User: The target is a Roadblock/LAMTOR2 domain-containing protein from Chloroflexota.

Target sequence: MGMKDILASAIENVPGVKLAGVVGTDGLGVEMLLNDVDANFSKDVAEVELGGLAAAAAGAASRLKAGQVRDVAVETDNATYLASQIIPGYFAVLAVNGGGNLGRARFALKQLVVKLQDTL

Starting binder: GMTILEKIEKLFEKYGFEDNFRYLMSDEFTEEDLREIGRDKVDEFVEFVRDEMRISVEDEEKLEEFLEDLKELLEEFKKEVLEEDAEENQ

Modelled complex:
């Protein structure tokens, strides 16, 4: 099963998922699938912005000598964006509709990370 | 009777993990989510709970006792879900 199929499955099987993807901390997107056709941004924008978020978290952790980044969460008015490290330099990302489905989203992201390790 | 979510909540309370339940479970999982977990994702869910709680729970022995009880509760729930599925297919 390839990376795109794994990401698509997360979108299909987890209610409220707006996007699922893999980003590199070097600013390059690897794969991004969007679920919400009403989104006000492209998958290219999502790749750049979420890749930048992961890179900033990794950089901050390094400068603070805090070790490896495990998880990043950004809760906004309209969505919660989650990122979790798959292997060094690569993060799985998941966005869900706002309204506090954080535990369910974290469970889904953990499952996604495990499945994605074999694709990288 | 109590829902599976209520049973899980009482288990967290038994071990003094009320804040963890509120953060992790409360209003985050629907009954259908929990039925899907019971059907074929019990081990994955228990590992998820372990990973989320080990950051804040210093008493490792207490945490492991809680997780063993959680797994047992979910395995009993799994039996109920699978029996209900079989009855619907008759």
């Amino acid at each position: 099963m390839g990376m795109k199929d794994i990401l698509a499955s997360a979108i299909e099987n987890v209610p409220g998922v707006k996007l699922a993807g893999v980003v590199g901390t070097d600013g390059l997107g690897v794969e991004m699938l969007l679920n919400d056709v009403d989104a006000n941004f492209s998958k290219d924008v999502a790749e750049v912005e979420l890749g930048g978020l992961a890179a900033a978290a990794a950089g901050a952790a390094s400068r603070l000598k805090a070790g490896q980044v495990r998880d990043v969460a950004v809760e906004t008015d309209n969505a919660t964006y989650l990122a979790s490290q798959i292997i060094p330099g690569y993060f799985a990302v998941l966005a869900v509709n706002g309204g506090g489905n954080l535990g369910r989203a974290r469970f889904a992201l953990k499952q996604l990370v495990v499945k994605l390790q074999d694709t990288l | 009777g109590m829902t599976i979510l209520e049973k899980i909540e009482k288990l967290f309370e038994k071990y003094g993990f009320e804040d963890n339940f509120r953060y992790l479970m409360s209003d985050e999982f629907t009954e259908e989510d929990l039925r899907e977990i019971g059907r074929d994702k019990v081990d994955e869910f228990v590992e998820f709970v372990r990973d989320e709680m080990r950051i804040s729970v210093e008493d490792e022995e207490k945490l492991e006792e809680f997780l063993e009880d959680l797994k047992e509760l979910l395995e009993e729930f799994k039996k109920e879900v699978l029996e209900e599925d079989a009855e619907e297919n008759q």

All structures and binding effects here are computed, and none has been checked by experiment.

What happens with G1M, M25F and E52R in the binder?

Reply: None of the original residues holds a steady contact with the target. Predicted affinity is about unchanged, so the starting binder remains the reference, the design to beat. M1 and F25 make no lasting contact either, while R52 sits near the target's similarly charged R106. Elsewhere, binder D33 loses its salt bridge to target R104.

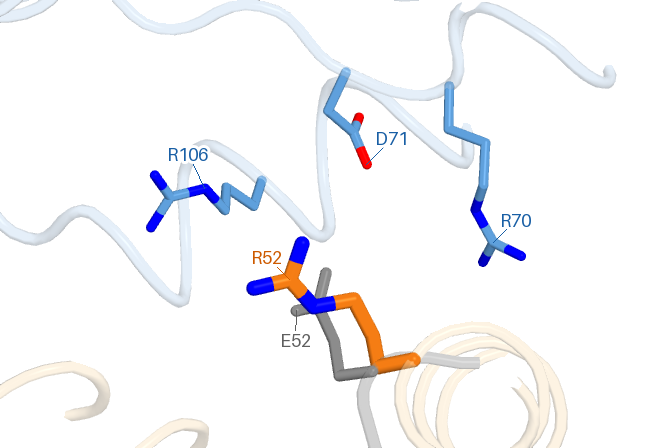
E52R is shown with target R70, D71 and R106, with the old side chain gray, the new one orange and target residues blue. Only one of the repeated predictions is pictured each time, with dashes for its possible hydrogen bonds; the text counts only contacts that most of the models share.

User: What about E28Q with D51W?

Reply: Loop residue E28 rests against target L102 and G103 and hydrogen bonds to their backbone, while D51, in helix 4, forms a salt bridge with target K110. Predicted affinity rises, and this variant becomes the reference. Q28 hydrogen bonds to the target backbone at G103 and R104. W51 lies against target R70 and K110, and its backbone bonds to R70. Its broad ring probably suits those long side chains, though this pair cannot show which change is responsible.

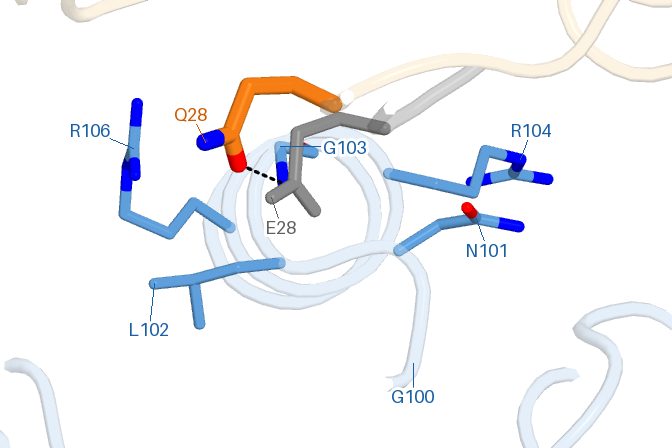
E28Q is shown with target G100 through R104, and R106.

User: And F45I with F48Q?

Reply: Both helix 4 phenylalanines touch target F107, and F48 also reaches target R106 and K110. The variant is a far poorer predicted binder and is dropped. No reliable bound arrangement emerges, so its contacts are unknown. Losing aromatic packing around F107 is a plausible cause.

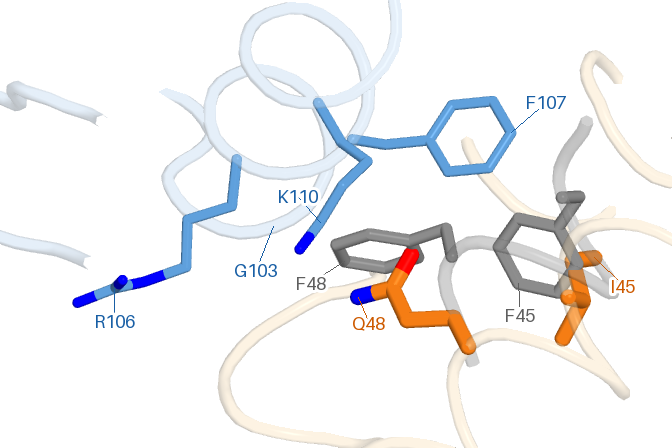
F45I and F48Q are shown with target G103, R106, F107 and K110.

User: What does M25Q do?

Reply: M25 lies in a loop, with no stable target contact. Predicted affinity falls, so the reference stands. Q25 finds no partner either. Binder D33 gains a hydrogen bond to target N101, but binder Q28 loses hydrogen bonds to target G103 and R104, and binder F29 leaves R104. The change may disturb the loop indirectly.

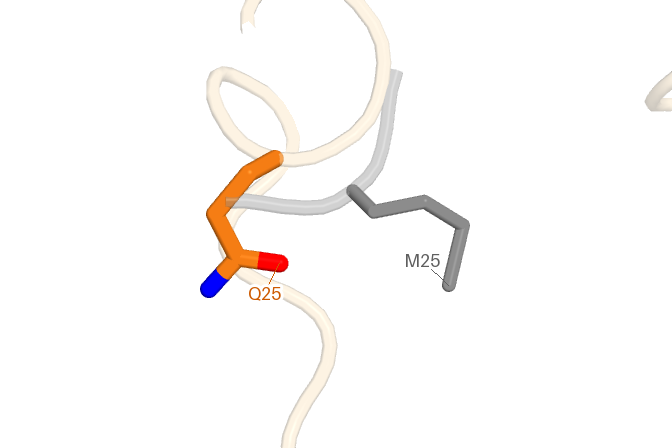
M25Q is shown with the old binder laid onto the new pose and no target residue close enough to draw.

User: How does E52R fare alone?

Reply: In the current reference, E52 on helix 4 sits near target D71, another negative charge. Predicted affinity increases, and R52 is carried forward. It forms a salt bridge with D71, although it is also near target R106, and binder D33 gains a hydrogen bond to target N101. Trading repulsion for attraction probably helps. That bridge did not appear in the earlier E52R variant, so the benefit seems to depend on the surrounding sequence.

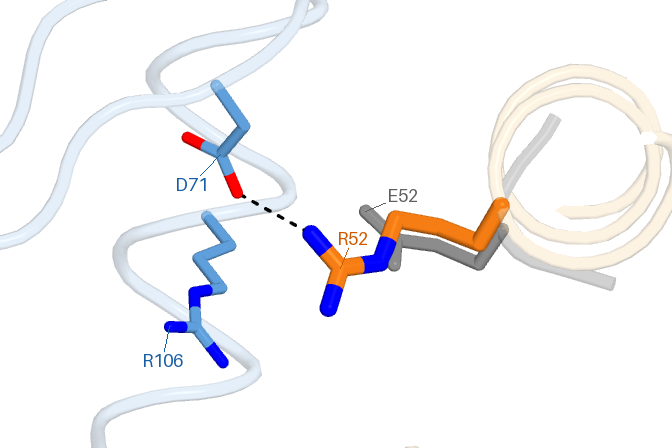
E52R is shown with target D71 and R106.

User: What about M25Q with E83A?

Reply: Neither M25 nor E83, in helix 5, consistently touches the target. This variant is far inferior by the score and is set aside. The new residues make no steady contacts, but the loop's interactions shift: binder Q28 loses its hold on target G103, while binder D27 bonds to that residue's backbone and pairs with target R106. This may be a poor exchange, though it cannot be pinned on either change.

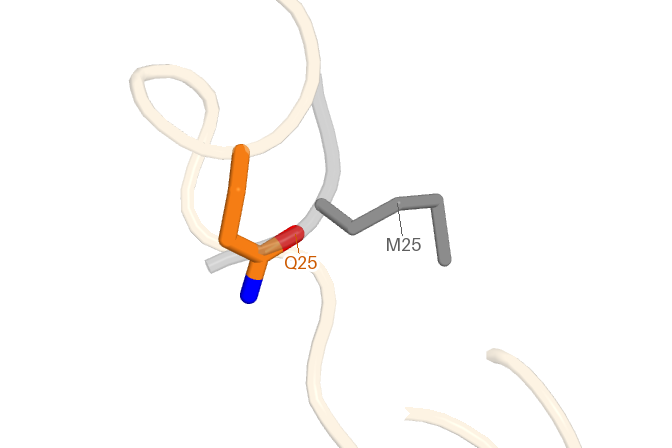
M25Q is shown with no target residue near enough to draw.

User: What if W51D restores the aspartate?

Reply: W51 lies against target R70 and K110, with its backbone bonded to R70. Predicted affinity decreases, so tryptophan stays. D51 recovers the K110 salt bridge but gives up the packing and the R70 bond. This isolates position 51 and suggests that covering this patch matters more than matching its charge.

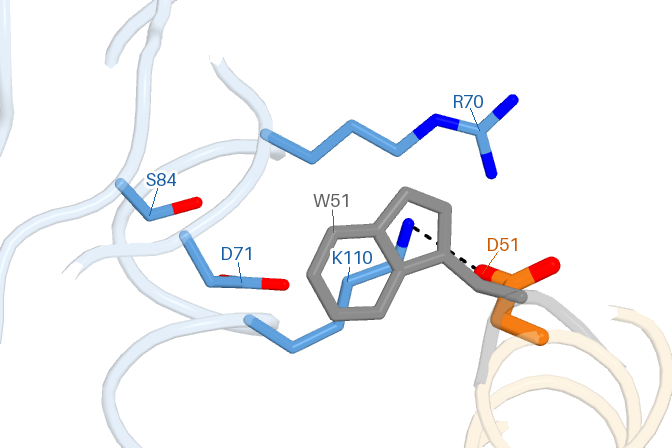
W51D is shown with target R70, D71, S84 and K110.

User: And V42I?

Reply: V42 is in helix 4 but has no persistent target contact. Predicted affinity holds about level, and the reference keeps valine. I42 also stays out of the interface, so its extra carbon probably has little to offer.

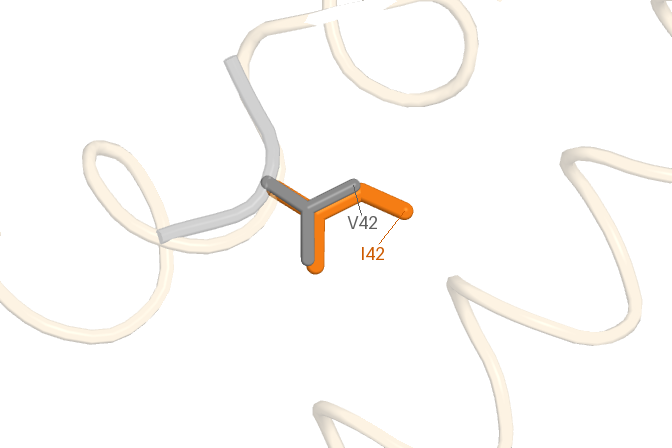
V42I is shown with no target residue within drawing range.

User: What comes of M25Q with S26L?

Reply: Neither loop residue steadily engages the target in the reference. The variant is a better predicted binder, and both changes are kept. Q25 now hydrogen bonds to target R106, while L26 has no lasting contact. Binder Q28 gains a bond to the backbone of target L102 and sheds some contacts with target G103 and R104. Since the earlier M25Q variants lacked the R106 bond, L26 may help position the glutamine, but S26L has not been examined alone.

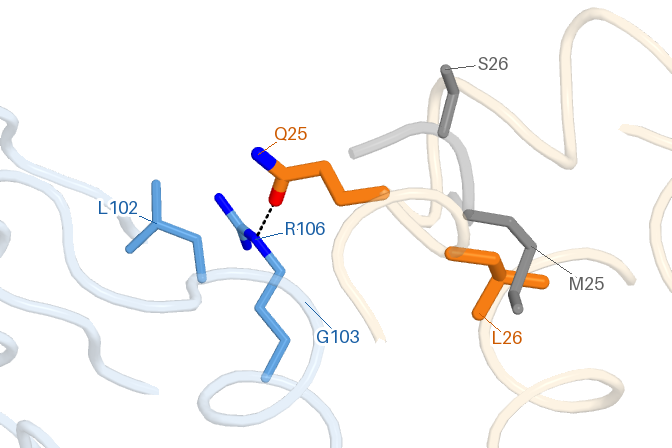
M25Q and S26L are shown with target L102, G103 and R106.

User: How about K10E, V57D and F66L together?

Reply: K10 is in helix 1, V57 and F66 are in helix 5, and none has a stable target contact. Predicted affinity rises, making this the reference. The replacements also stay off the target, while binder R54 takes over from binder I55 against target R70. The contacts do not clearly explain the gain.

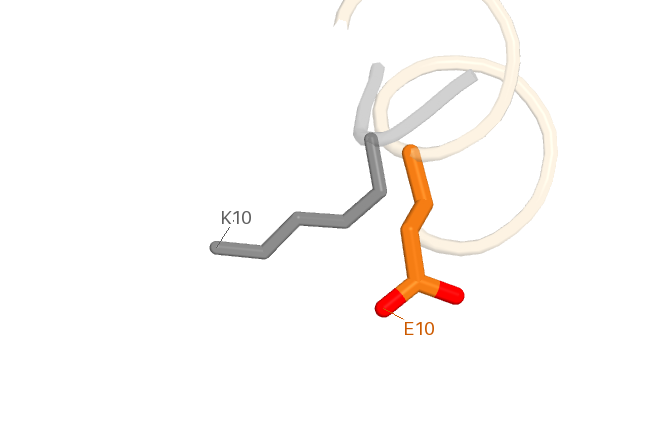
K10E is shown with no target residue close enough to draw.

User: What do Q25G and W51N do?

Reply: Q25 bonds to target R106, and W51 now covers target R70, D71 and K110. There is a large fall in predicted affinity, and neither change is kept. G25 only grazes target G103. N51 retains the backbone bond to R70 without the packing, and binder R54 also stops resting on R70. Losing the glutamine's bond and losing the ring could both contribute.

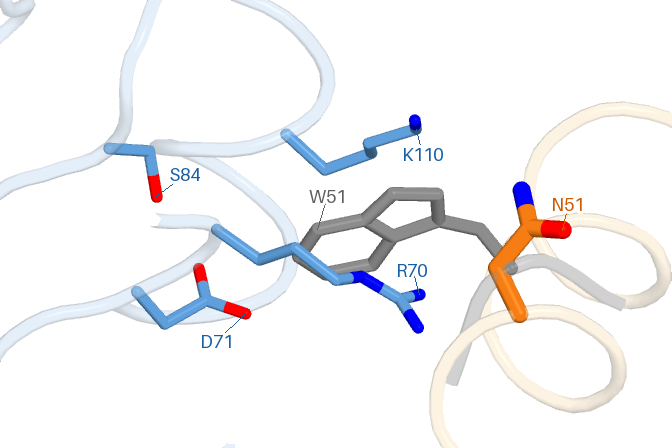
W51N is shown with target R70, D71, S84 and K110.

User: And D33N with R52P?

Reply: D33, in helix 3, hydrogen bonds to target N101 and forms a salt bridge with target R104. R52 is near target R106, though it no longer bridges to target D71 in this reference. The variant is inferior by the score and is discarded. N33 still touches N101 and R104 but lacks the salt bridge, P52 has no steady contact, and binder W51 loses its packing against target R70. The missing charge at 33 may matter, as may proline distorting helix 4.

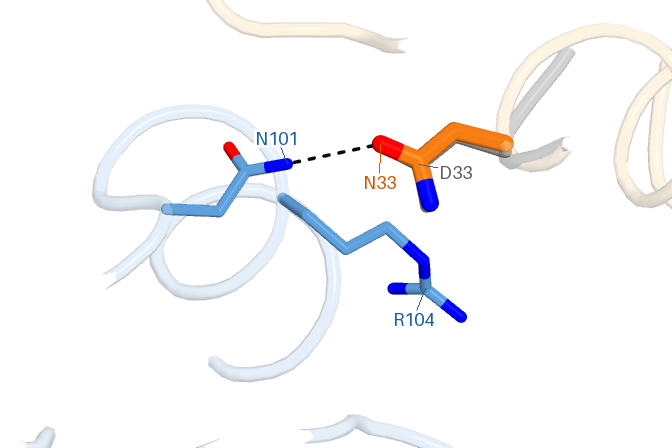
D33N is shown with target N101 and R104.

User: What about Q25V with R54D?

Reply: Q25 hydrogen bonds to target R106, and loop residue R54 leans on target R70 despite their shared positive charge. Predicted affinity decreases, leaving the reference in place. V25 merely brushes target L102, G103 and R106, while D54 forms a salt bridge with R70. That bridge apparently does not make up for the lost hydrogen bond and packing.

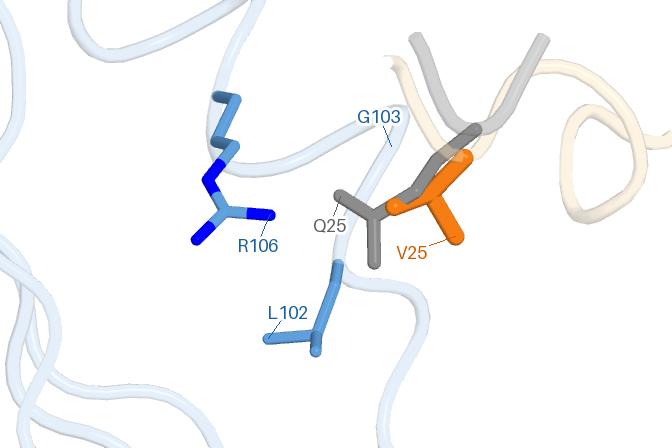
Q25V is shown with target L102, G103 and R106.

User: How does D33E compare?

Reply: D33 bonds to target N101 and lies against target R104, pairing with its charge. Predicted affinity falls sharply, so aspartate stays. E33 keeps the hydrogen bond and packing but loses the salt bridge. Binder E36 also loses its bridge to R104, and binder K41 parts from target Q111. With the charge unchanged, the extra length probably upsets the geometry around R104.

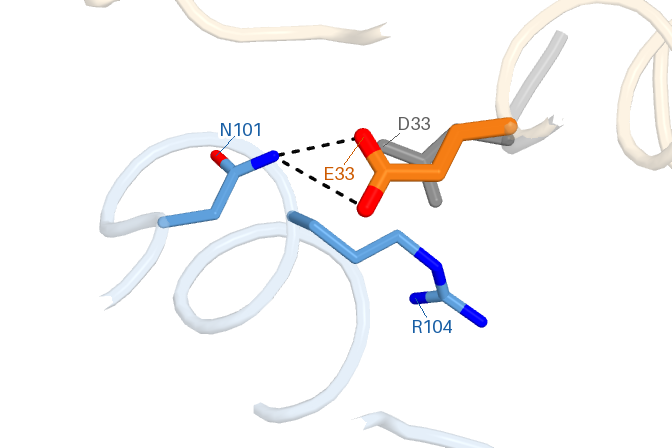
D33E is shown with target N101 and R104.

User: What happens with I37A?

Reply: I37, in helix 3, sits against target F107. The result is a much poorer predicted binder, and isoleucine is retained. A37 hardly reaches the ring, and binder K41 now lies near the like-charged target R104. The smaller side chain likely leaves a gap in the hydrophobic pocket around F107.

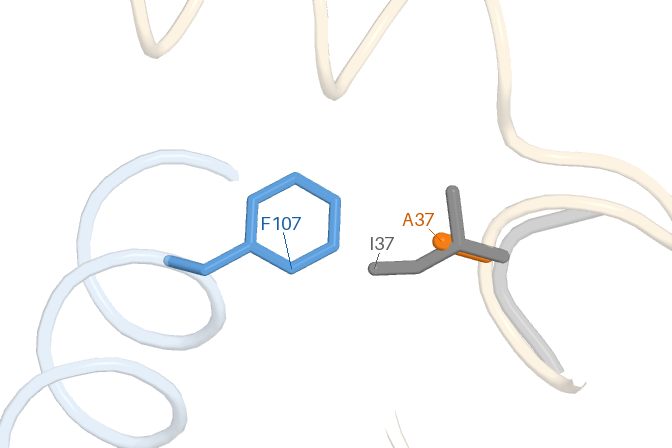
I37A is shown with target F107.

User: And E44Y with F48I?

Reply: Both helix 4 residues contact target F107, with F48 also touching target R106 and K110. Predicted affinity decreases greatly, and the reference is unchanged. The modeled complex is too uncertain to assign new contacts. Both variants that replace F48 behave this way, which suggests its ring matters, but each carries a second change.

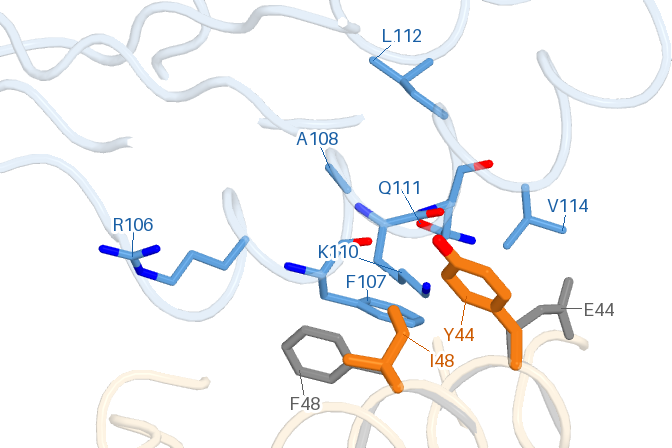
E44Y and F48I are shown laid onto the earlier design's pose, with target R106, F107, A108, K110, Q111, L112 and V114.

User: What about Q25G with W51E?

Reply: Q25 bonds to target R106, while W51 spans target R70, D71 and K110. By the score this variant is far inferior, and it is not adopted. G25 only skims target N101 and G103, and E51 makes a salt bridge with K110 in place of the tryptophan's contacts. As with W51D, charge seems a poor substitute for the ring, and glycine may also loosen the loop.

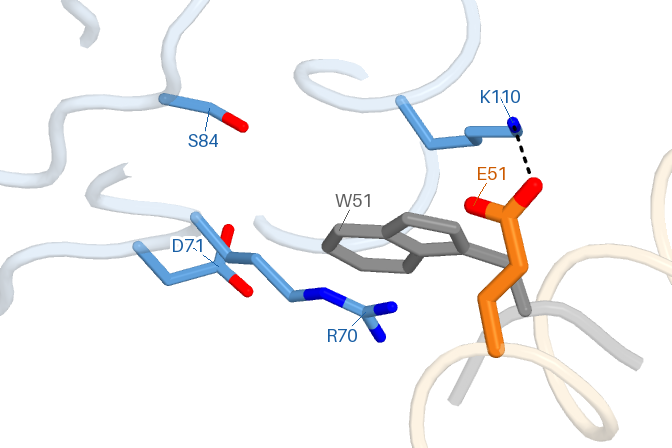
W51E is shown with target R70, D71, S84 and K110.

User: Which design is best overall?

Reply: The current reference, carrying K10E, M25Q, S26L, E28Q, D51W, E52R, V57D and F66L. It is a far better predicted binder than the start, and its interface is modeled with confidence.

Its sequence: GMTILEKIEELFEKYGFEDNFRYLQLDQFTEEDLREIGRDKVDEFVEFVRWRMRISDEDEEKLEELLEDLKELLEEFKKEVLEEDAEENQ

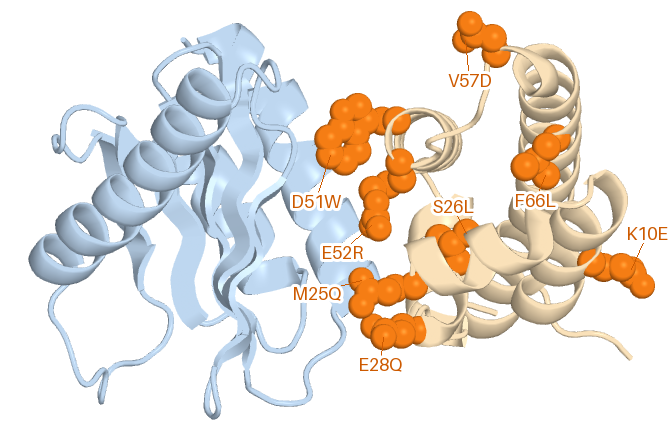
The whole final complex is shown with the target pale blue, the binder pale orange and side chains that differ from the start as orange spheres.

User: What does this target want from a binder?

Reply: The predictions favor a snug pocket around target F107, formed by binder F29, I37, F45 and F48 and edged by K41 and E44. Target R104 is best met by acidic side chains at binder 33 and 36, with the short aspartate at 33. At binder 51, they favor a broad aromatic ring across target R70, D71 and K110.

Polar loop residues complete the modeled interface: binder Q28 bonds to the target backbone at L102 and G103, and binder Q25 reaches target R106, though only in designs that also have L26. Arginine at binder 52 is preferred to a glutamate lying near target D71, although its salt bridge does not persist.

The predictions argue against shrinking binder I37, lengthening D33 or trading W51 for a smaller polar residue. Less certainly, because the changes came in pairs, they also disfavor replacing F45 or F48, putting glycine or valine at 25, and putting proline at 52. They give little reason to sacrifice existing packing for a new salt bridge.